# Side-chain swaps in a nanobody against a YCII-related domain

The site on this target, a YCII-related domain-containing protein, posed a problem of mixed chemistry. Its helices and loops placed alanines, prolines and larger hydrophobic side chains beside acids, arginines and glutamines. A binder covering such a surface can gain by shielding nonpolar atoms from water, but pays for polar groups that it buries without a partner.

Target sequence: MQYCLLMHYQEGPEAGLSEEDMAPARAAFARYADDLDAAGVLIGTQVLQSASATTTYTARNGKPEIQDGPFAETRERLGGVFVIDVPDLDAALQWAGRCPAAQWGSVEVRPVAVTYARGTGWYTP

Starting nanobody sequence: QLQLVESGGGLVQAGGSMRLSCAASRNISQDPLGWHRQAPGKQRELVANIWLKYTFYADSVKGRFTISRDNTKNTVYLQMNSLKVEDTAVYYCAAYDFDDLREYWGQGTQVTVSS

Predicted starting complex, target first:
């Protein structure tokens, strides 16, 4: 069964942290990916650029509207995702507990309903 | 392997103050550390966490508890003010080691708040 681990945290520059301050955390995320892969459960990961690089599009008001920045202004921002294939929620939560982001932010654990794969199309994971 | 030793627990009257200390066996200036507590019959809960300039407090303790660290002593503190009977618990220090992605726990220290 596939789960999304959605990482939410306050970004380092907004907390007054330098790139050097954040380097150990980046290395820990790389180790986390390696551990998931070694366990055979890693489907993929996307670590996002800063929320300041976001462009938000909507047409809900009857025409295209484009906004610089994220949809909502929040202290903790979506920073990335790990998609994992594990037997159940308990296994997913054990991996979420080992995720570096859980230590200064939050890891939202959500089962995948359906996924699309190039060449295969839609399937239930 | 990282070792953590808590101290400073004991008996205190409601409305009182107490400071817990957690001594680490190595430099922990780059690692996330936190205080958890477990009251009788309840699940362990996070009380406060600190990493670099990031801090987090459980809603039940905001404004009353302060987490801090002294990196020269490899020590993390929990200052607890305006203590309530519901703060009675075993308090645990925990650290997350970025090198092996594991949490390390102290043995716990009892805090008892009497009315």
């Amino acid at each position: 069964m596939q789960y999304c681990l959605l990482m939410h945290y306050q970004e380092g520059p907004e907390a007054g942290l330098s790139e050097e301050d954040m380097a150990p955390a980046r290395a820990a995320f790389a180790r986390y990916a390696d551990d998931l892969d070694a366990a055979g459960v890693l489907i993929g990961t996307q670590v996002l650029q800063s929320a300041s690089a976001t462009t938000t599009y909507t047409a809900r008001n009857g025409k295209p509207e484009i906004q610089d920045g994220p949809f909502a202004e929040t202290r903790e921002r979506l920073g990335g995702v790990f998609v994992i294939d594990v037997p159940d929620l308990d296994a997913a939560l054990q991996w979420a507990g080992r995720c570096p982001a859980a230590q200064w932010g939050s890891v939202e654990v959500r089962p995948v309903a359906v996924t699309y794969a190039r060449g295969t199309g839609w399937y239930t994971p | 392997q990282l070792q953590l030793v808590e101290s400073g627990g004991g008996l205190v009257q409601a409305g009182g103050s107490m400071r817990l200390s957690c001594a680490a066996s190595r430099n922990i200036s780059q690692d996330p550390l936190g205080w958890h507590r477990q009251a009788p019959g309840k699940q362990r809960e996070l009380v406060a966490n600190i990493w670099l300039k990031y801090t987090f407090y459980a809603d039940s303790v905001k404004g009353r508890f302060t987490i801090s660290r002294d990196n020269t002593k490899n020590t993390v503190y929990l200052q607890m003010n305006s203590l309530k009977v519901e703060d009675t618990a075993v308090y645990y220090c925990a650290a997350y080691d970025f090198d092996d992605l594991r949490e390390y726990w102290g043995q716990g220290t009892q805090v008892t708040v009497s009315s």

All structures and effects on binding described here were computed from predictions of the interface, and none was measured. Residues are numbered sequentially along each chain, without an antibody numbering scheme, and CDR1 to CDR3 are the nanobody's binding loops. Each variant was made from the best design so far and compared with it.

## Aspartate in place of Asn49 and of Glu103

The binder's Asn49, in CDR2, hydrogen-bonded to the backbone of target Gln103, a residue that Glu103 in CDR3 only grazed. Introducing aspartate at both positions gave a predicted decline in binding. The variant could not be placed reliably on the target and was set aside. Aspartate lacks asparagine's side-chain hydrogen-bond donor, which may have mattered, but neither swap was tested alone.

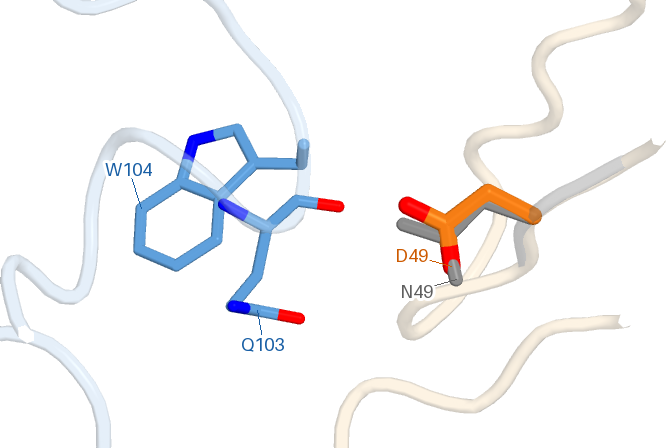
Aspartate (orange) in place of Asn49 (gray), laid onto the earlier design's pose beside target Gln103 and Trp104 (blue). Only one of the repeated predictions is pictured each time, with dashes for its possible hydrogen bonds; the text counts only contacts that most of the models share.

## Lysine in place of Gln30, threonine in place of Asp99

Gln30 in CDR1 brushed target Asp21 and Pro24, while Asp99 in CDR3 formed a salt bridge with target Arg31. Lysine and threonine in their places likely favored complex formation, as modelled, and both were carried forward. Lys30 formed a salt bridge with Asp21, and Thr99 held Arg31 through a backbone hydrogen bond. The new charge pair was a plausible cause, although this comparison could not separate the swaps.

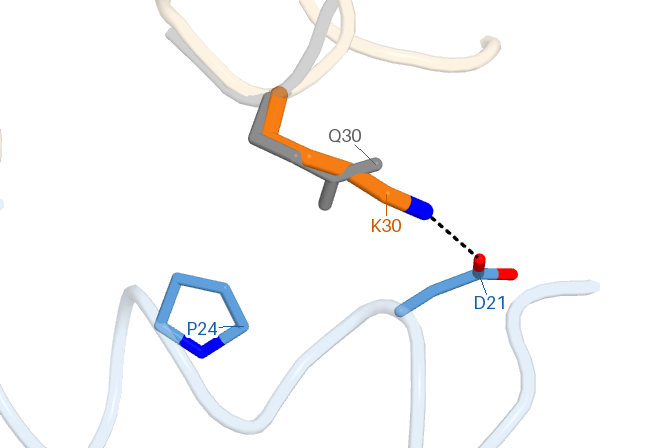
Lysine in place of Gln30, with target Asp21 and Pro24.

## Valine in place of Pro32

Pro32 in CDR1 rested against target Gln103. With valine there, the binder's predicted grip was far looser than before, and no dependable binding arrangement emerged. Proline's ring restricts the backbone, so it may have held the loop in a shape that valine could not maintain. Proline stayed.

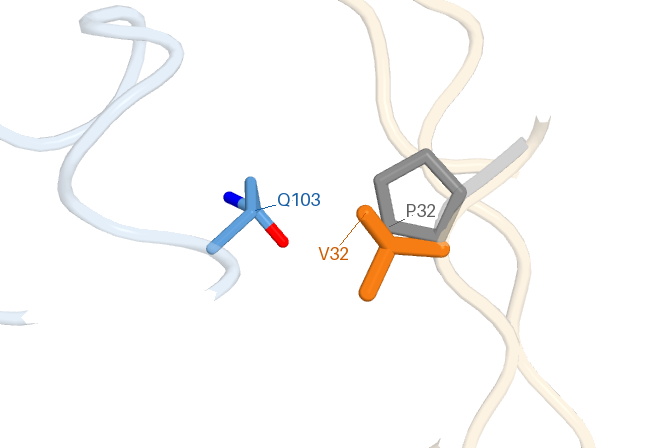
Valine in place of Pro32, with target Gln103.

## Tyrosine in place of Trp51

Trp51 in CDR2 lay against target Met22, Ala25 and Trp104. Taken on its own, tyrosine in its place appeared binding-neutral in the prediction. The smaller ring kept only the contact with Trp104, suggesting that this aromatic pairing was the position's main contribution. The swap was not adopted.

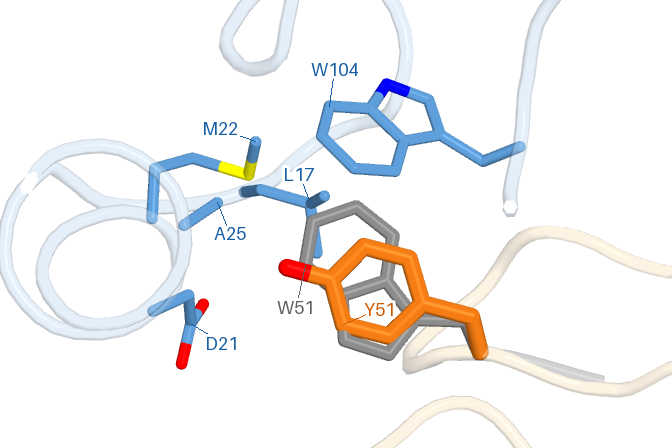
Tyrosine in place of Trp51, with target Met22, Ala25 and Trp104.

## Tyrosine in place of Pro32

This swap put a large aromatic ring where the binder's Pro32 had met target Gln103. Carrying tyrosine, the binder formed a predicted interaction far weaker than that of the best design so far, so proline remained. The complex was too uncertain for contacts to be read. Crowding was possible, but losing proline's backbone constraint would account for both this result and the valine one.

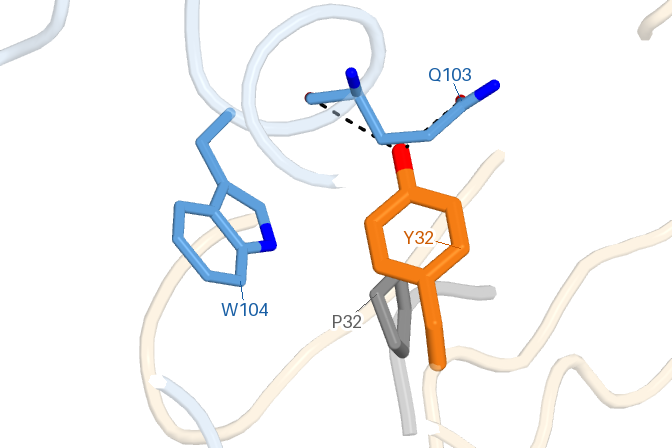
Tyrosine in place of Pro32, with target Gln103 and Trp104.

## Glutamine in place of Thr99

The backbone of the binder's Thr99 hydrogen-bonded to target Arg31. With glutamine there, the computed interaction was undermined, and the swap was dropped. Gln99 hardly reached Arg31, although binder Lys30 gained contact with target Pro24. Side chains influence where their own backbone sits, and the longer glutamine may have shifted the loop out of bonding position.

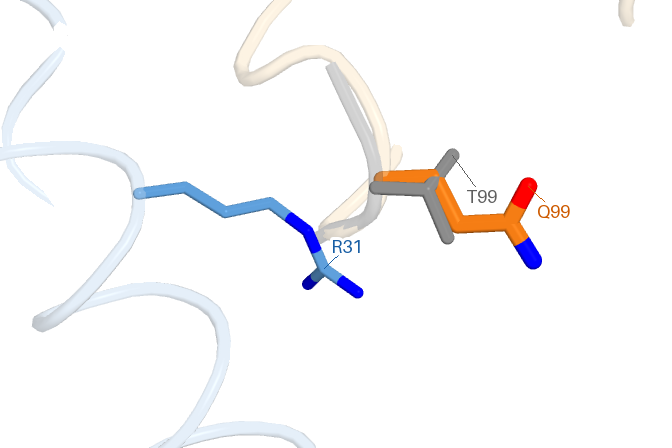
Glutamine in place of Thr99, with target Arg31.

## Glycine in place of Leu101

Leu101 in CDR3 nestled against Ala28, Arg31 and Tyr32 along a target helix. Introducing glycine brought a steep decline in predicted binding, with no trustworthy placement of the binder. Glycine removes the side chain and frees the backbone, so both lost hydrophobic packing and a floppier loop could have contributed. Leucine was retained.

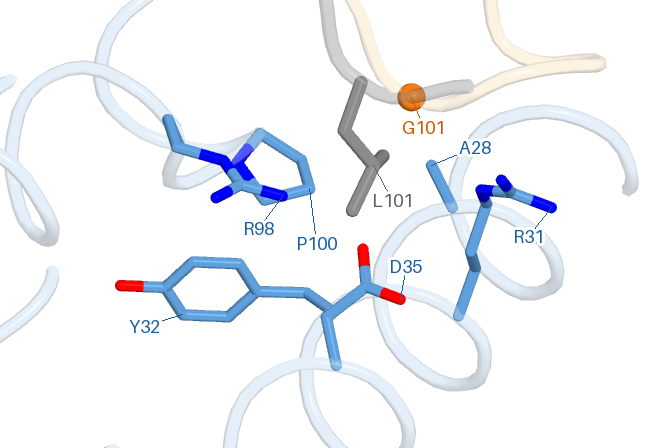
Glycine in place of Leu101, with target Ala28, Arg31, Tyr32 and their neighbors.

## Phenylalanine in place of Trp51

Phenylalanine replaced the binder tryptophan that touched target Met22, Ala25 and Trp104. By the prediction, it likely left complex formation unaffected. Like tyrosine, it kept only Trp104, while binder Lys30 picked up target Pro24. A single aromatic ring seemed sufficient in this setting, but offered no advantage, and Trp51 stayed.

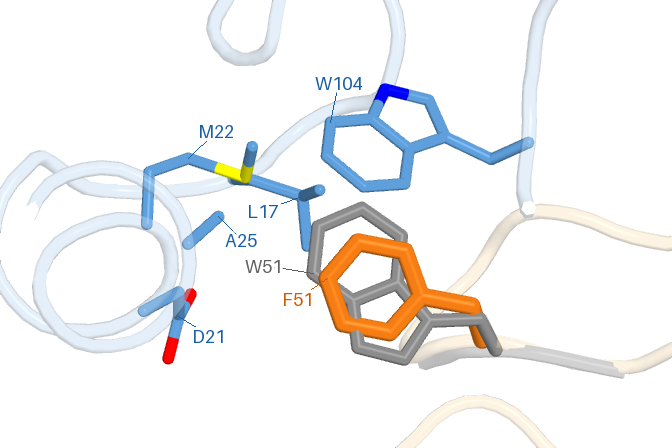
Phenylalanine in place of Trp51, with target Met22, Ala25 and Trp104.

## Leucine in place of Phe98

Phe98 in CDR3 covered target Pro24, Ala25, Ala28 and Trp104, and its backbone bonded to target Arg31. The leucine variant's modelled grip was looser than before. Leu98 kept all these partners except Ala25, and binder Lys30 and Pro32 gained contact with Pro24 and Trp104, respectively. Leucine probably filled the space over the small alanines less fully than the broad ring, which was retained.

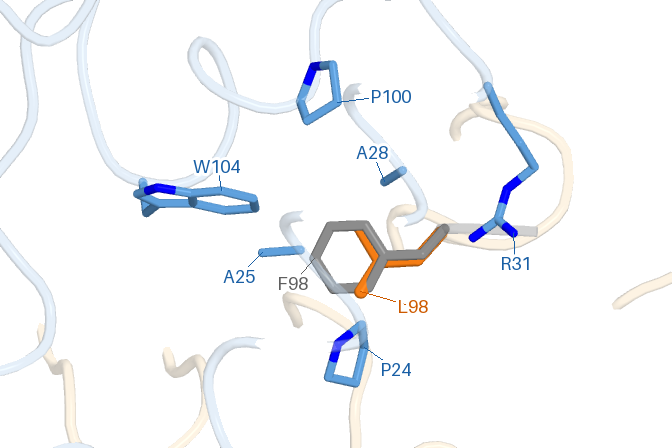
Leucine in place of Phe98, with target Pro24, Ala25, Ala28, Arg31 and Trp104.

## Valine in place of Leu52

Leu52 in CDR2 touched target Leu17 and Asp21. On its own, valine there appeared to favor predicted binding, and it was carried forward.

Val52 kept the same partners, but its neighbors rearranged. Target Trp104 gained contact with binder Pro32 and a hydrogen bond to its backbone from binder Tyr54. Binder Trp51 traded target Met22 for Leu17, while binder Lys53 lost its bond to target Gly16 and its contact with Leu17. The shorter side chain may have let the loop settle more comfortably.

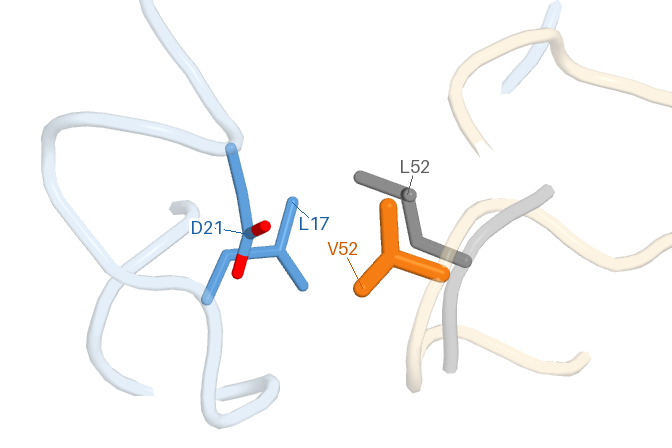
Valine in place of Leu52, with target Leu17 and Asp21.

## Isoleucine in place of Thr55

Thr55 in CDR2 made a backbone hydrogen bond to Arg75 in a target loop. The isoleucine variant's expected grip was no tighter or looser than before. The bond persisted, and binder Glu103 settled against target Gln103. Because position 55 met the target through its backbone, the side chain probably mattered little. Threonine stayed.

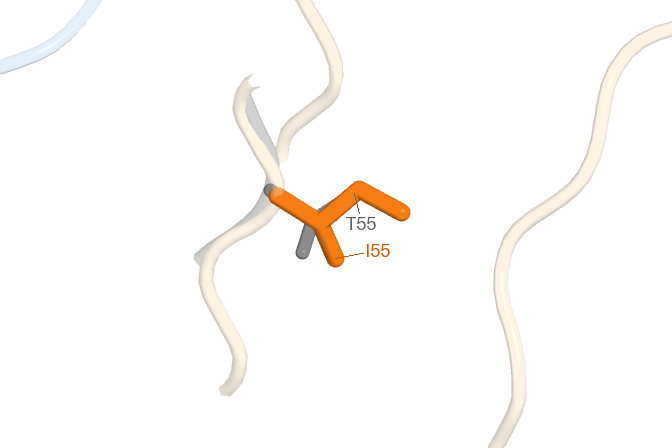
Isoleucine in place of Thr55, with no target residue close enough to be drawn.

## Tyrosine in place of Trp51, serine in place of Thr99

Binder Trp51 now touched target Leu17, Ala25 and Trp104, while binder Thr99 only skimmed target Arg31. With tyrosine and serine in their places, the predicted interaction was undermined, and neither was kept.

Tyr51 touched only Trp104, and Ser99 made a backbone bond to Arg31. Binder Lys53 and Tyr54 gained contacts with target Gly16, Gln10 and Leu17, but the links from binder Pro32 and Tyr54 to Trp104 that had come with Val52 vanished, as did binder Thr55's bond to target Arg75. Tyrosine had been neutral beside Leu52 but was never tested alone beside Val52, so either swap could have been responsible.

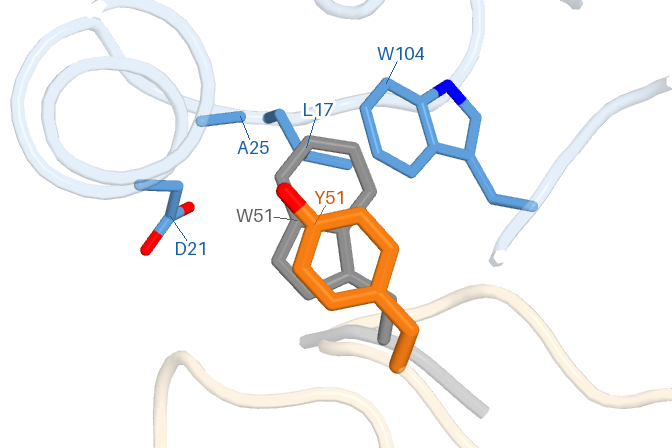
Tyrosine in place of Trp51, with target Leu17, Asp21, Ala25 and Trp104.

## Isoleucine in place of Tyr54

Tyr54 in CDR2 leaned on target Gln10 and Trp104 and hydrogen-bonded to the latter's backbone. Introducing isoleucine yielded an improvement in predicted binding, and the swap was carried forward. Ile54 gave up the bond but touched target Ala15 and Leu17 as well as Gln10 and Trp104. Binder Trp51 regained target Met22, and binder Lys53 its bond to target Gly16. A branched hydrophobic side chain apparently fitted this largely nonpolar patch well enough to outweigh the lost bond.

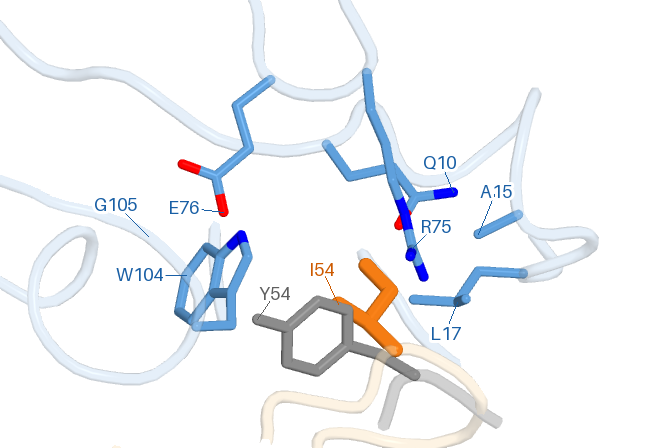
Isoleucine in place of Tyr54, with target Gln10, Ala15, Leu17, Trp104 and nearby residues.

## Glycine in place of Phe98

Glycine removed the binder ring that spanned target Pro24, Ala25, Ala28 and Trp104. As computed, this likely disfavored complex formation by a wide margin, so Phe98 stayed. Only the backbone bond to target Arg31 survived at this position, and binder Trp51 and Ile54 also lost contacts. Together with the milder loss for leucine, this suggested that nonpolar bulk here supported the wider interface.

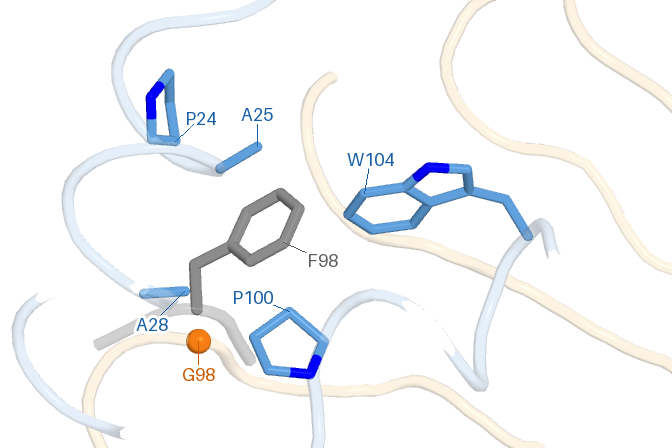
Glycine in place of Phe98, with target Pro24, Ala25, Ala28 and Trp104.

## Leucine in place of Glu103

The binder's Glu103 now lay against target Gln103 and hydrogen-bonded to it. The leucine variant's predicted grip was about as tight as before, and the swap was not adopted. Leu103 scarcely touched Gln103, so the bond was probably worth little, as often happens when water can replace a polar partner.

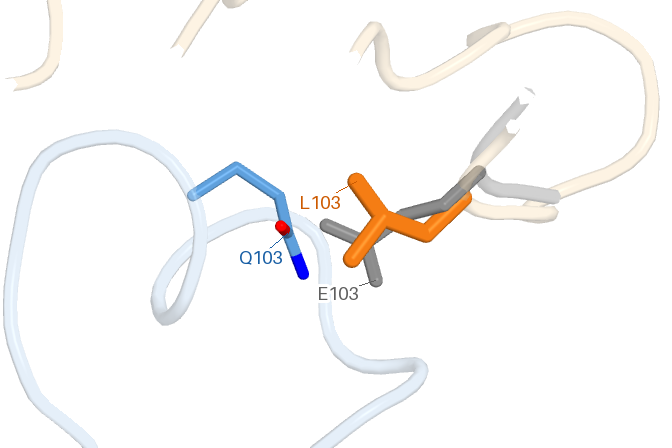
Leucine in place of binder Glu103, with target Gln103.

## Valine in place of Ile54, phenylalanine in place of Leu101

Binder Ile54 contacted target Gln10, Ala15, Leu17 and Trp104, and binder Leu101 contacted target Ala28, Arg31 and Tyr32. Taken together, valine and phenylalanine in their places appeared to disfavor predicted binding strongly, and both were discarded. Val54 reached only Gln10, Phe101 missed Tyr32, and binder Tyr96 and Phe98 lost their hydrogen bonds to the target. Valine may have been too short or phenylalanine too bulky, but their effects could not be separated.

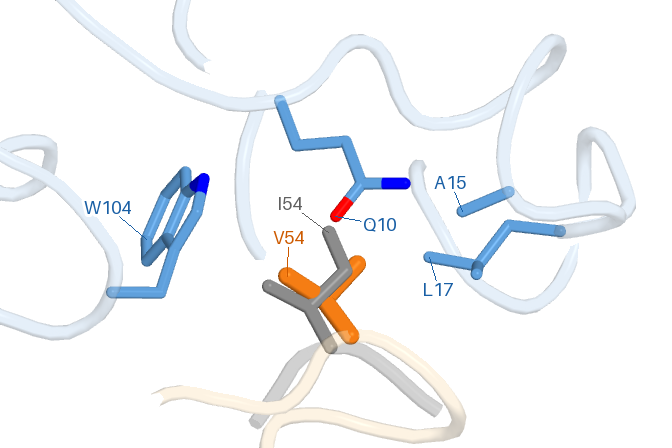
Valine in place of Ile54, with target Gln10, Ala15, Leu17 and Trp104.

## Aspartate in place of Thr99

This swap restored the starting residue where binder Thr99 made a backbone bond to target Arg31. With aspartate back, the modelled interaction was undisturbed, and threonine stayed. Asp99 kept the bond and added a salt bridge to Arg31, whose benefit may have been offset by the cost of stripping water from the charges. This pointed to Lys30 as the likelier source of the earlier paired gain, although CDR2 had since changed.

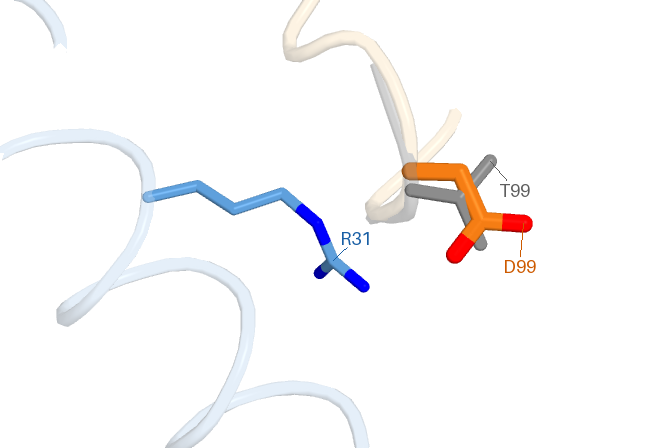
Aspartate in place of Thr99, with target Arg31.

## Leucine in place of Tyr96

Tyr96 in CDR3 hydrogen-bonded to the backbone of target Arg98 and pressed against target Pro100 and Gln103. Carrying leucine there, the binder formed a predicted interaction far weaker than that of the best design so far. Leu96 kept only Gln103. Tyrosine probably suited this spot by offering both a ring for the proline and a hydroxyl for the backbone, and it was retained.

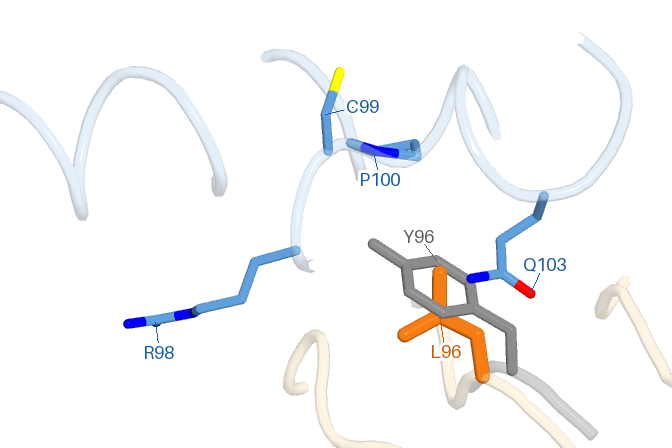
Leucine in place of Tyr96, with target Arg98, Cys99, Pro100 and Gln103.

## The resulting design and what the target wanted

The best design overall carried lysine in place of Gln30, valine in place of Leu52, isoleucine in place of Tyr54 and threonine in place of Asp99. Its predicted binding ranked far above that of the start, and its interface was modelled with confidence.

Final sequence: QLQLVESGGGLVQAGGSMRLSCAASRNISKDPLGWHRQAPGKQRELVANIWVKITFYADSVKGRFTISRDNTKNTVYLQMNSLKVEDTAVYYCAAYDFTDLREYWGQGTQVTVSS

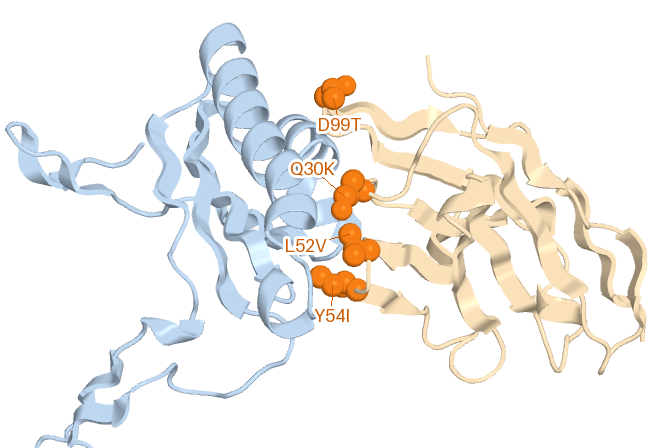
The whole final complex, with the target pale blue, the binder pale orange and the side chains that differ from the start as orange spheres.

The predictions favored closely fitted hydrophobic packing around target Trp104 and along the helical face from Pro24 to Tyr32. In the binder's CDR3, that meant tyrosine at 96, phenylalanine at 98 and leucine at 101. In CDR2, it meant an aromatic ring at 51, a compact valine at 52 and isoleucine at 54, reaching toward target Ala15 and Leu17. In CDR1, they favored proline at 32 and probably a positive charge at 30, opposite target Asp21.

Binder positions 55 and 103 each tolerated a hydrophobic swap, and 99 accepted threonine or aspartate. The predictions argued against replacing binder Pro32, shrinking the side chains at 96, 98 or 101, or putting glutamine at 99. Less certainly, since the evidence came from paired swaps, they also favored keeping Asn49 and avoiding valine at 54 together with phenylalanine at 101. Overall, they rewarded the fit of nonpolar side chains more consistently than an extra hydrogen bond or salt bridge.